The target is an HP domain-containing protein from Mesangiospermae.

Target sequence: MNGEDFATKSTAEVIECDSQSTFTYEQLRAKSENPVTGIDFKRREAYLSAEEFEAVLGMSKETFYKIPKWKQDMMKKKVDLF

Starting antibody Fv, numbered sequentially along each chain: VH: QVQLQESGPGLVKPSETLSLTCTVSGGSVDTFRALWGWIRQPPGKGLEWIGSILLAGTPYYNPSLKSRVTISVDTSKNQFSLKMNSMTAADTAVYYCAREPPYLDDSDGPIANTGFDYWGQGTLVTVSS VL: QSALTQPPSVSGAPGQRVAISCTGSSALIGAGSSVHWYQQLPRTAPKLLIYGNSYRPSGVPDRFSGSQSGTSASLVITGLQPEDEADYFCQSSDEEKPLDVFGTGTKVTVL

All structures here are computer models, so every binding outcome is a prediction rather than a measurement.

The first variant combines heavy p.Tyr103Glu/p.Ala112Met with light p.Ser93Trp/p.Pro98Tyr, and predicted binding is greatly reduced. No reliable pose emerges. In the starting design, light Ser93 hydrogen-bonds to target Lys71 and light Pro98 rests against target Trp70, so two large aromatics may crowd that patch. Heavy Glu103 also brings a charge to where tyrosine met the nonpolar target Met59. The starting design remains the current lead.

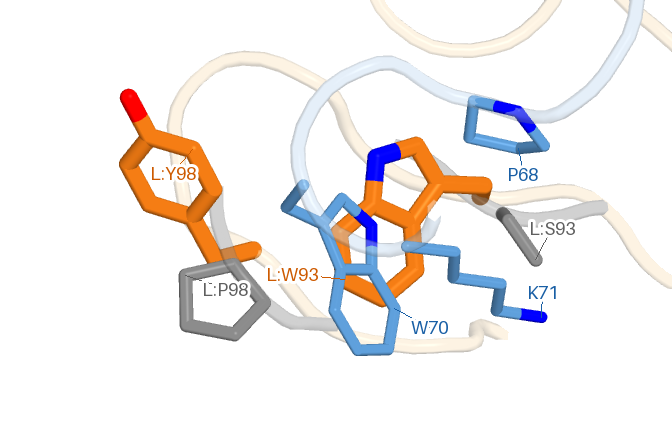
Light p.Ser93Trp/p.Pro98Tyr overlaid on the starting pose, with old side chains gray, new ones orange and target Pro68, Trp70 and Lys71 blue. In every panel, a dashed line is a polar contact in that particular model; only those that persist from model to model count as bonds in the text.

With heavy p.Glu100Asp/p.Asn113Gln, both in CDR-H3, predicted affinity rises. The shorter heavy Asp100 keeps the salt bridge to target Lys71, while the longer heavy Gln113 stays against target Pro68 and adds a hydrogen bond to the Lys66 backbone. Heavy Ala112 loses its contacts, but heavy Pro102 gains target Ile67 and Met75, and heavy Phe32 also reaches Met75. Either mutation could be responsible, and both carry forward.

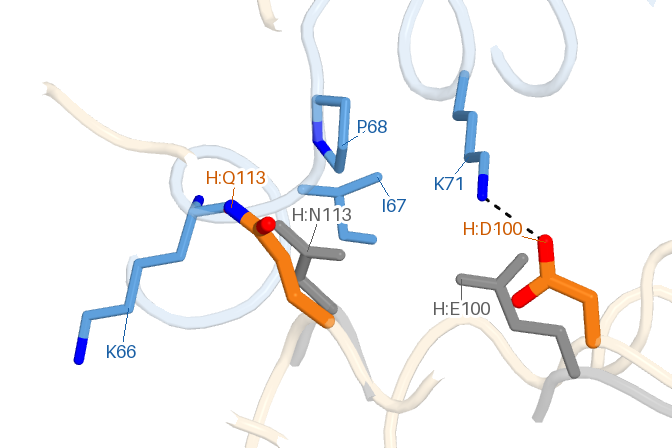
Heavy p.Glu100Asp/p.Asn113Gln with target Lys66, Ile67, Pro68 and Lys71.

Heavy p.Phe32Leu/p.Leu55Asp is predicted to be advantageous. In CDR-H1, heavy Leu32 gives up target Met75 but still covers Leu57, Lys78 and Val79. In CDR-H2, heavy Asp55 lies along target Lys78 as the leucine did and now forms a salt bridge with it, as does heavy Asp30. Charge pairing plausibly contributes, and this variant becomes the current lead.

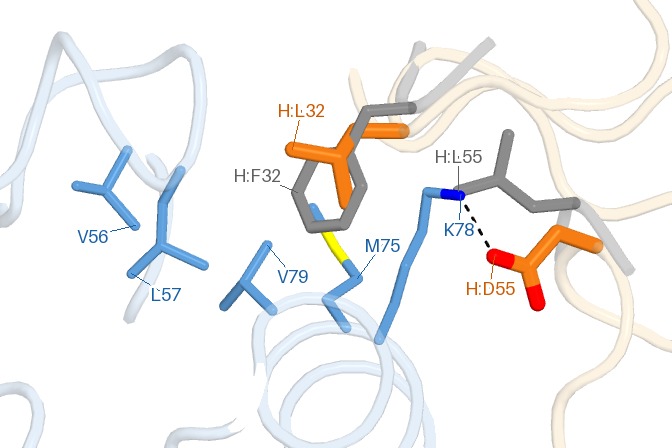
Heavy p.Phe32Leu/p.Leu55Asp with target Leu57, Met75, Lys78 and Val79.

Heavy p.Asp30Ser/p.Leu32Ile/p.Leu35Gln/p.Leu54Arg gives a large predicted loss, with no dependable model of the complex. In the current lead, heavy Leu35 and Leu54 both contact target Met74, and Leu54 also meets Met75 and Lys78. Polar replacements probably suit those methionines poorly. The arginine may also repel target Lys78 just as heavy Asp30's salt bridge to it is removed.

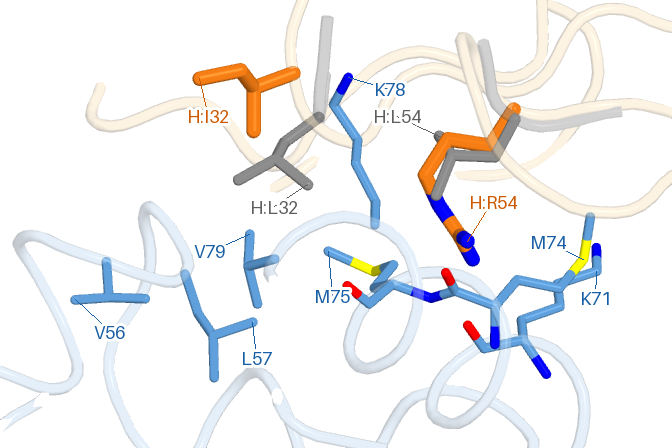
Heavy p.Leu32Ile/p.Leu54Arg overlaid on the earlier pose, near target Leu57, Met74, Met75 and Lys78.

For heavy p.Pro102Val/p.Gln113Phe, predicted binding is reduced. Heavy Val102 keeps target Met59 but lets go of Met75. Heavy Phe113 trades the Lys66 backbone hydrogen bond and Pro68 contact for target Ile67 and Lys71. The new aromatic contacts apparently do not make up for what is lost.

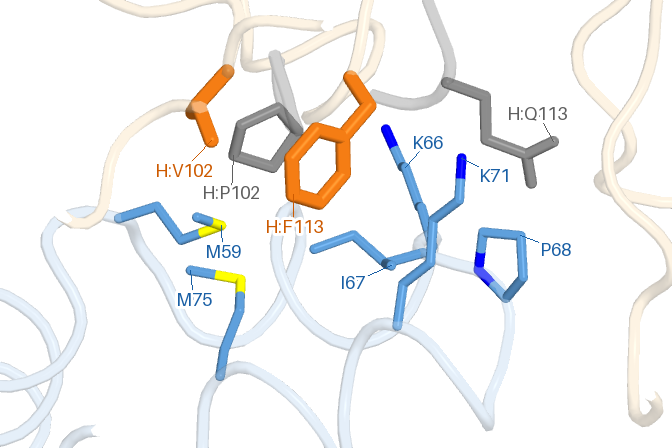
Heavy p.Pro102Val/p.Gln113Phe with target Met59, Lys66, Ile67, Lys71 and Met75.

Pairing heavy p.Asp55Ser/p.Asp100Gly with light p.Ser93Gly/p.Asp94Glu makes predicted affinity fall sharply. The complex cannot be placed with confidence, but the side chains removed are informative. Heavy Asp100 and light Ser93 both served target Lys71, and heavy Asp55 paired with target Lys78. Stripping polar partners from both lysines is a likely cause.

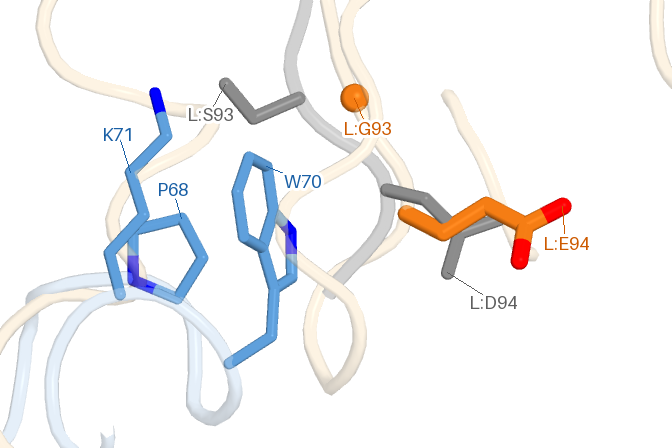
Light p.Ser93Gly/p.Asp94Glu overlaid on the earlier pose, near target Pro68, Trp70 and Lys71.

Heavy p.Thr31Phe with light p.Leu99Ile is predicted to be damaging. Both positions are peripheral: heavy Phe31 loses threonine's faint contact with target Lys78, and light Ile99 grazes target Trp70 as leucine did. The effect may be indirect, since heavy Leu32 leaves target Leu57, Lys78 and Val79 while heavy Arg33 engages Met75 and the Val56 backbone.

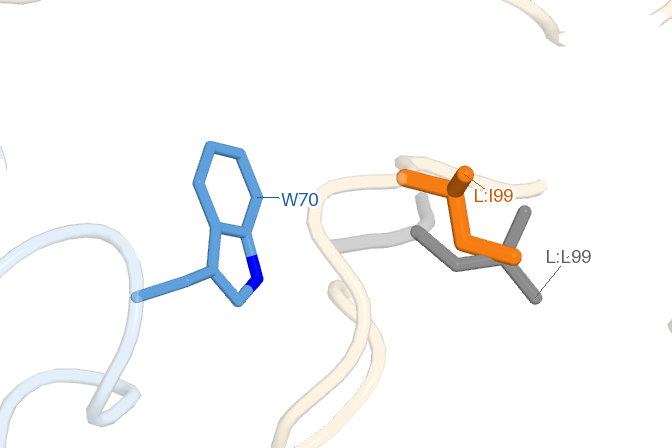
Light p.Leu99Ile beside target Trp70.

Heavy p.Leu54Tyr plus light p.Ser93Thr/p.Asp94Ala/p.Leu99Lys brings a predicted loss. Heavy Tyr54 reaches the same target residues as leucine, and light Ala94 keeps its hydrogen bond to target Trp70, which uses the binder's backbone. Light Thr93, however, touches target Pro68 and Trp70 without bonding to Lys71, and heavy Leu32 again disengages. Either loss could matter.

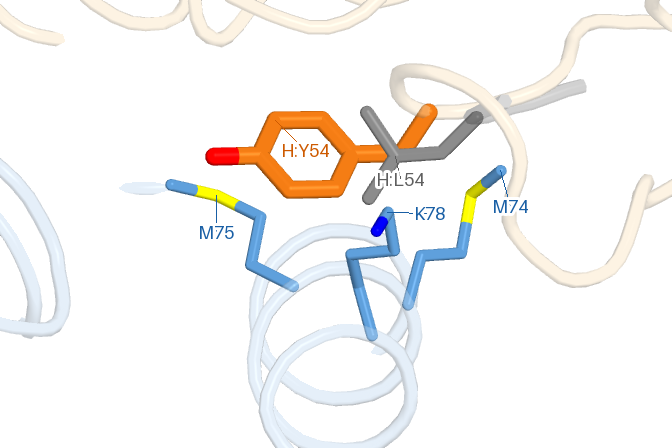
Heavy p.Leu54Tyr with target Met74, Met75 and Lys78.

With heavy p.Leu32Met/p.Leu54Phe/p.Tyr103Glu and light p.Asp100Gly, predicted binding is severely reduced, and no trustworthy pose results. Light Asp100 had lain against target Trp70 and formed a salt bridge with Lys71, neither of which a glycine side chain can supply. Heavy Tyr103 had covered target Met59 and Thr63 and bonded to the Gly58 backbone. These two mutations are the chemically harsher suspects.

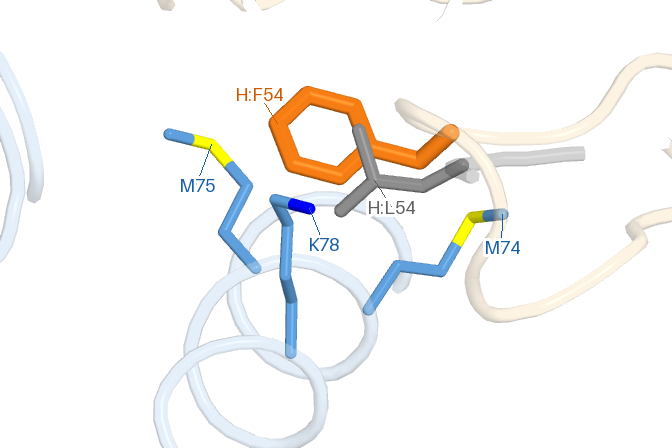
Heavy p.Leu54Phe overlaid on the earlier pose, near target Met74, Met75 and Lys78.

Heavy p.Leu32Phe/p.Pro102Leu/p.Pro110Glu with light p.Glu95Asp leaves predicted binding essentially unchanged. Heavy Leu102 trades target Met59 for Ile67 and Lys71, keeping Met75. Heavy Glu110 hydrogen-bonds to target Ser60 and Thr63, though close to the like-charged Glu54. Meanwhile heavy Phe32 only skims the surface, light Asp95 loses the backbone bond to target Lys69, and heavy Asp30's salt bridge goes. These effects seem to cancel, and the current lead stays.

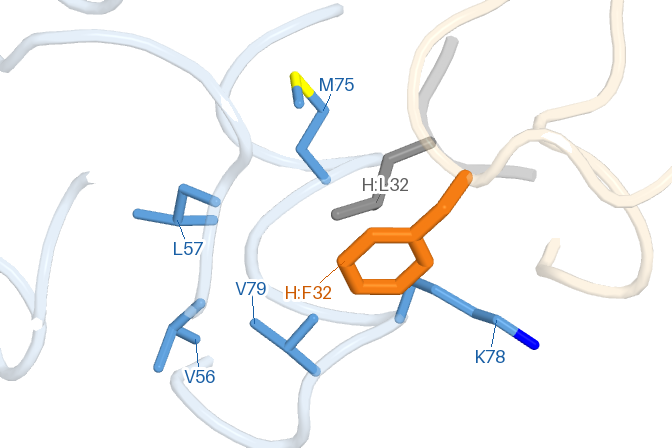
Heavy p.Leu32Phe with target Val56, Leu57, Met75, Lys78 and Val79.

Heavy p.Ile53Asn together with light p.Asp94Pro/p.Leu99Phe/p.Asp100Arg is predicted to be highly damaging. There is no credible pose to inspect. Light Arg100 would put a positive charge where aspartate paired with target Lys71, and light Pro94 could distort the CDR-L3 backbone that bonds to target Trp70. The other two positions had only marginal contacts.

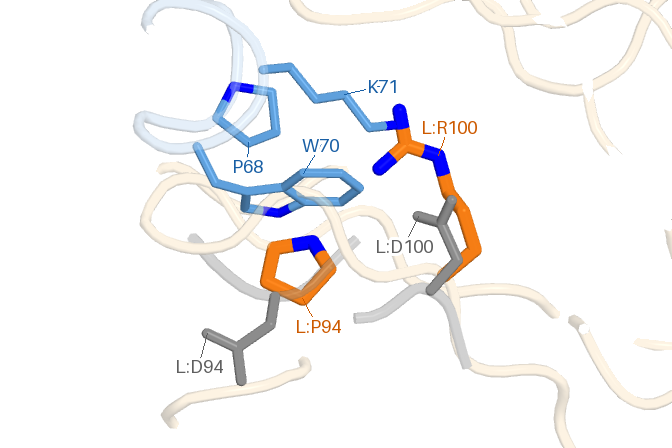
Light p.Asp94Pro/p.Asp100Arg overlaid on the earlier pose, near target Pro68, Trp70 and Lys71.

After heavy p.Leu32Thr/p.Ile53Gln/p.Asp55Arg/p.Asp100Gly, predicted affinity falls steeply, again without a reliable pose. Heavy Gly100 cannot pair with target Lys71, heavy Arg55 would face the like-charged Lys78, and heavy Thr32 offers less nonpolar surface to Leu57 and Val79. Any of these could contribute.

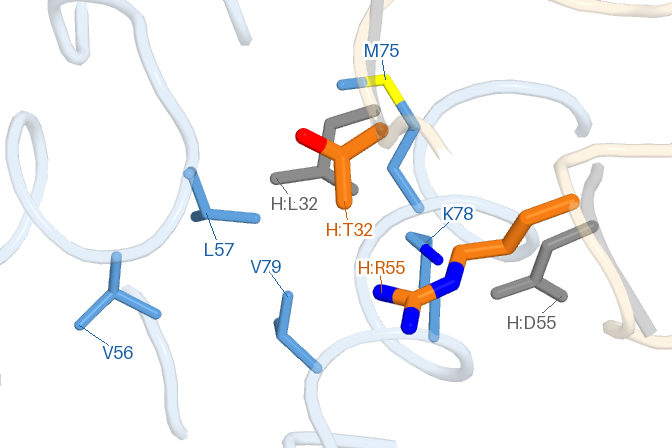
Heavy p.Leu32Thr/p.Asp55Arg overlaid on the earlier pose, near target Leu57, Lys78 and Val79.

Heavy p.Thr58Ile/p.Tyr60Gly/p.Pro102Leu/p.Ala112Pro produces a predicted gain. Heavy Ile58 turns a glancing contact with target Lys77 into a solid one, and heavy Leu102 adds target Ile67 to Met59 and Met75. Heavy Pro112 meets target Lys66 as alanine did, perhaps stiffening the loop. Heavy Gly60 gives up tyrosine's contact with target Trp70 and most of that with Met74, and heavy Asp30's salt bridge disappears. Better nonpolar fit may outweigh these losses, though no mutation is isolated. All four enter the current lead.

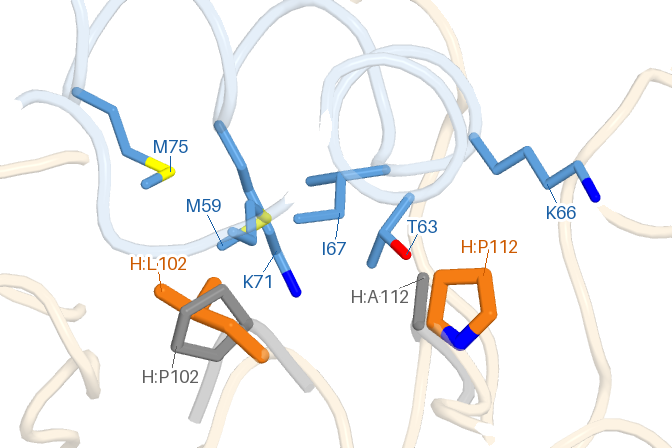
Heavy p.Pro102Leu/p.Ala112Pro with target Met59, Lys66, Ile67 and Met75.

Predicted binding for heavy p.Leu54Phe with light p.Ser93His is reduced. Heavy Phe54 keeps target Met74 and Met75 but loses Lys78. Light His93 stays against target Pro68 without serine's hydrogen bond to Lys71, and light Glu95 loses its backbone bond to target Lys69. A less well seated CDR-L3 may be the cost, which the return of heavy Asp30's salt bridge does not offset.

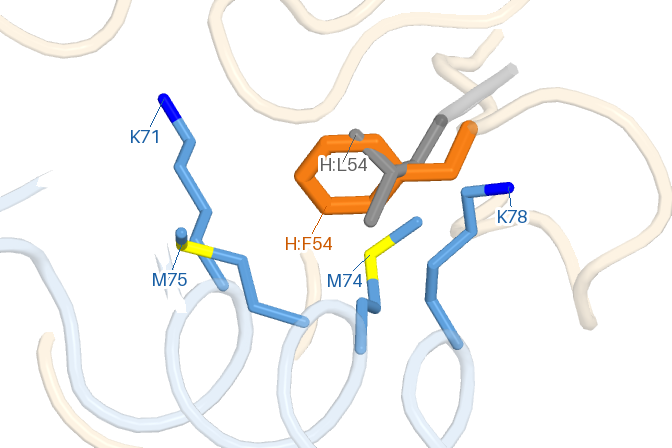
Heavy p.Leu54Phe with target Lys71, Met74, Met75 and Lys78.

Heavy p.Leu32Ser/p.Leu54Phe/p.Tyr103Arg with light p.Pro98Ala is predicted to be tolerated. Heavy Phe54 now keeps all of leucine's partners, and light Ala98 still meets target Trp70. Heavy Arg103 retains target Met59 and Thr63 and bonds to the Gly58 backbone. Heavy Ser32 disengages, and heavy Asp55's salt bridge and light Asp94's hydrogen bond are lost, but heavy Arg33 may compensate at target Val56 and Leu57. The current lead is retained.

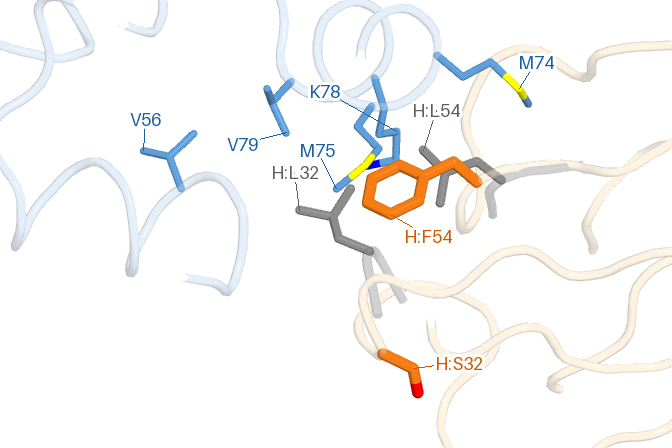
Heavy p.Leu32Ser/p.Leu54Phe with target Met74, Met75, Lys78 and Val79.

Under heavy p.Asp55Leu and light p.Glu95Asp, predicted affinity holds about level. Heavy Leu55 lies along target Lys78 without a salt bridge, which suggests that charge pair is dispensable in this background. Light Asp95 keeps the bond to target Lys69, which runs backbone to backbone, while light Asp100 slips off target Trp70. Neither mutation is kept.

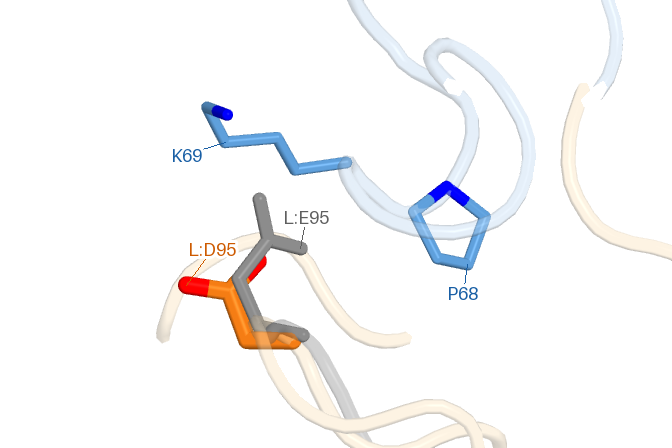
Light p.Glu95Asp beside target Pro68 and Lys69.

Heavy p.Leu54Phe/p.Gly60Leu/p.Tyr103Leu with light p.Asp100Ser causes a large predicted loss. Heavy Phe54 keeps its contacts and heavy Leu60 reaches target Trp70 and Met74, while heavy Leu103 loses Thr63. Light Ser100 makes no lasting contact, so its position's salt bridge to target Lys71 is gone. Light Ser93 also releases target Pro68 and Lys71, and heavy framework Trp49 leaves Trp70. The unravelling of this cluster is the likeliest explanation.

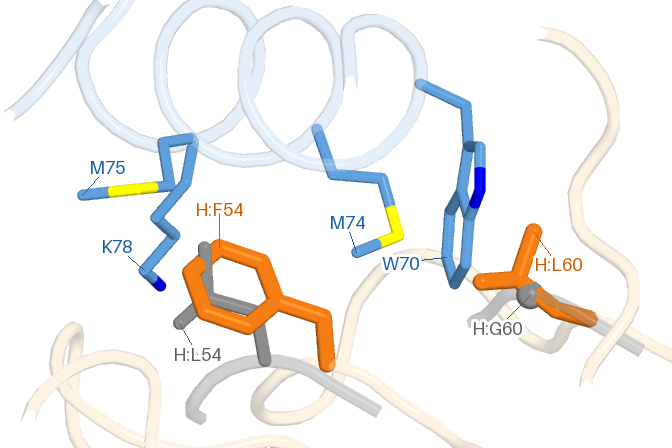
Heavy p.Leu54Phe/p.Gly60Leu with target Trp70, Met74, Met75 and Lys78.

Heavy p.Gln113Met with light p.Pro98Ile leaves predicted binding about the same. Light Ile98 takes over proline's contact with target Trp70. Heavy Met113 abandons target Lys66 and Pro68, but neighbouring heavy Thr114 may make up for it, meeting Ile67 and Pro68 and bonding through its backbone to Lys71. The current lead stands.

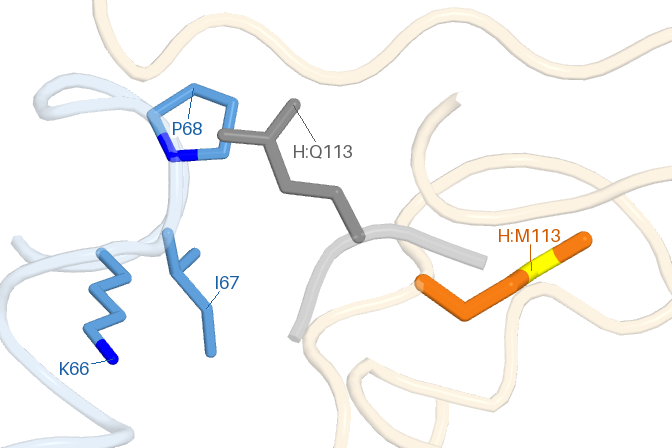
Heavy p.Gln113Met with target Lys66, Ile67 and Pro68.

The best design overall carries heavy p.Phe32Leu/p.Leu55Asp/p.Thr58Ile/p.Tyr60Gly/p.Glu100Asp/p.Pro102Leu/p.Ala112Pro/p.Asn113Gln and the original light chain. Its predicted binding is greatly improved over the start, and its modelled interface is moderately confident.

Final sequence: VH: QVQLQESGPGLVKPSETLSLTCTVSGGSVDTLRALWGWIRQPPGKGLEWIGSILDAGIPGYNPSLKSRVTISVDTSKNQFSLKMNSMTAADTAVYYCARDPLYLDDSDGPIPQTGFDYWGQGTLVTVSS VL: QSALTQPPSVSGAPGQRVAISCTGSSALIGAGSSVHWYQQLPRTAPKLLIYGNSYRPSGVPDRFSGSQSGTSASLVITGLQPEDEADYFCQSSDEEKPLDVFGTGTKVTVL

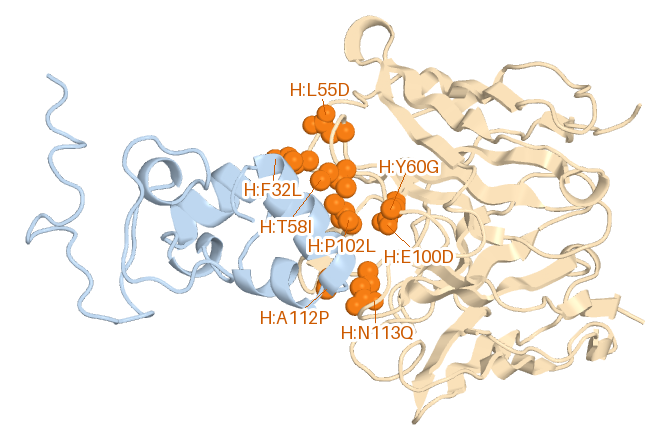
The whole final complex, with the target pale blue, the binder pale orange and side chains that differ from the start as orange spheres.

The predictions favor, above all, a binder that surrounds target Lys71 with acidic and small polar partners: heavy Asp100, light Asp100 and light Ser93. Every variant that removes either acidic charge or replaces that serine fares worse, though always alongside other mutations. Next door, target Lys69 and Trp70 take hydrogen bonds from the CDR-L3 backbone, and Trp70 is flanked by heavy Trp49 and a nonpolar residue at light 98, where proline, alanine and isoleucine all fit.

The patch of target Met59, Ile67, Met74 and Met75 appears to want hydrophobic side chains, supplied by leucines at heavy 35, 54 and 102. Aromatics at heavy 54 bring no evident advantage, and heavy 103 seems suited to a long tyrosine or arginine spanning target Met59 and Thr63. Heavy Leu32, Asp55, Ile58 and Gln113 add outer contacts, of which those at 32, 55 and 113 look replaceable. The predictions argue against arginine facing target Lys71 or Lys78, bulky rings at light 93, and polar replacements for the leucines over target Met74.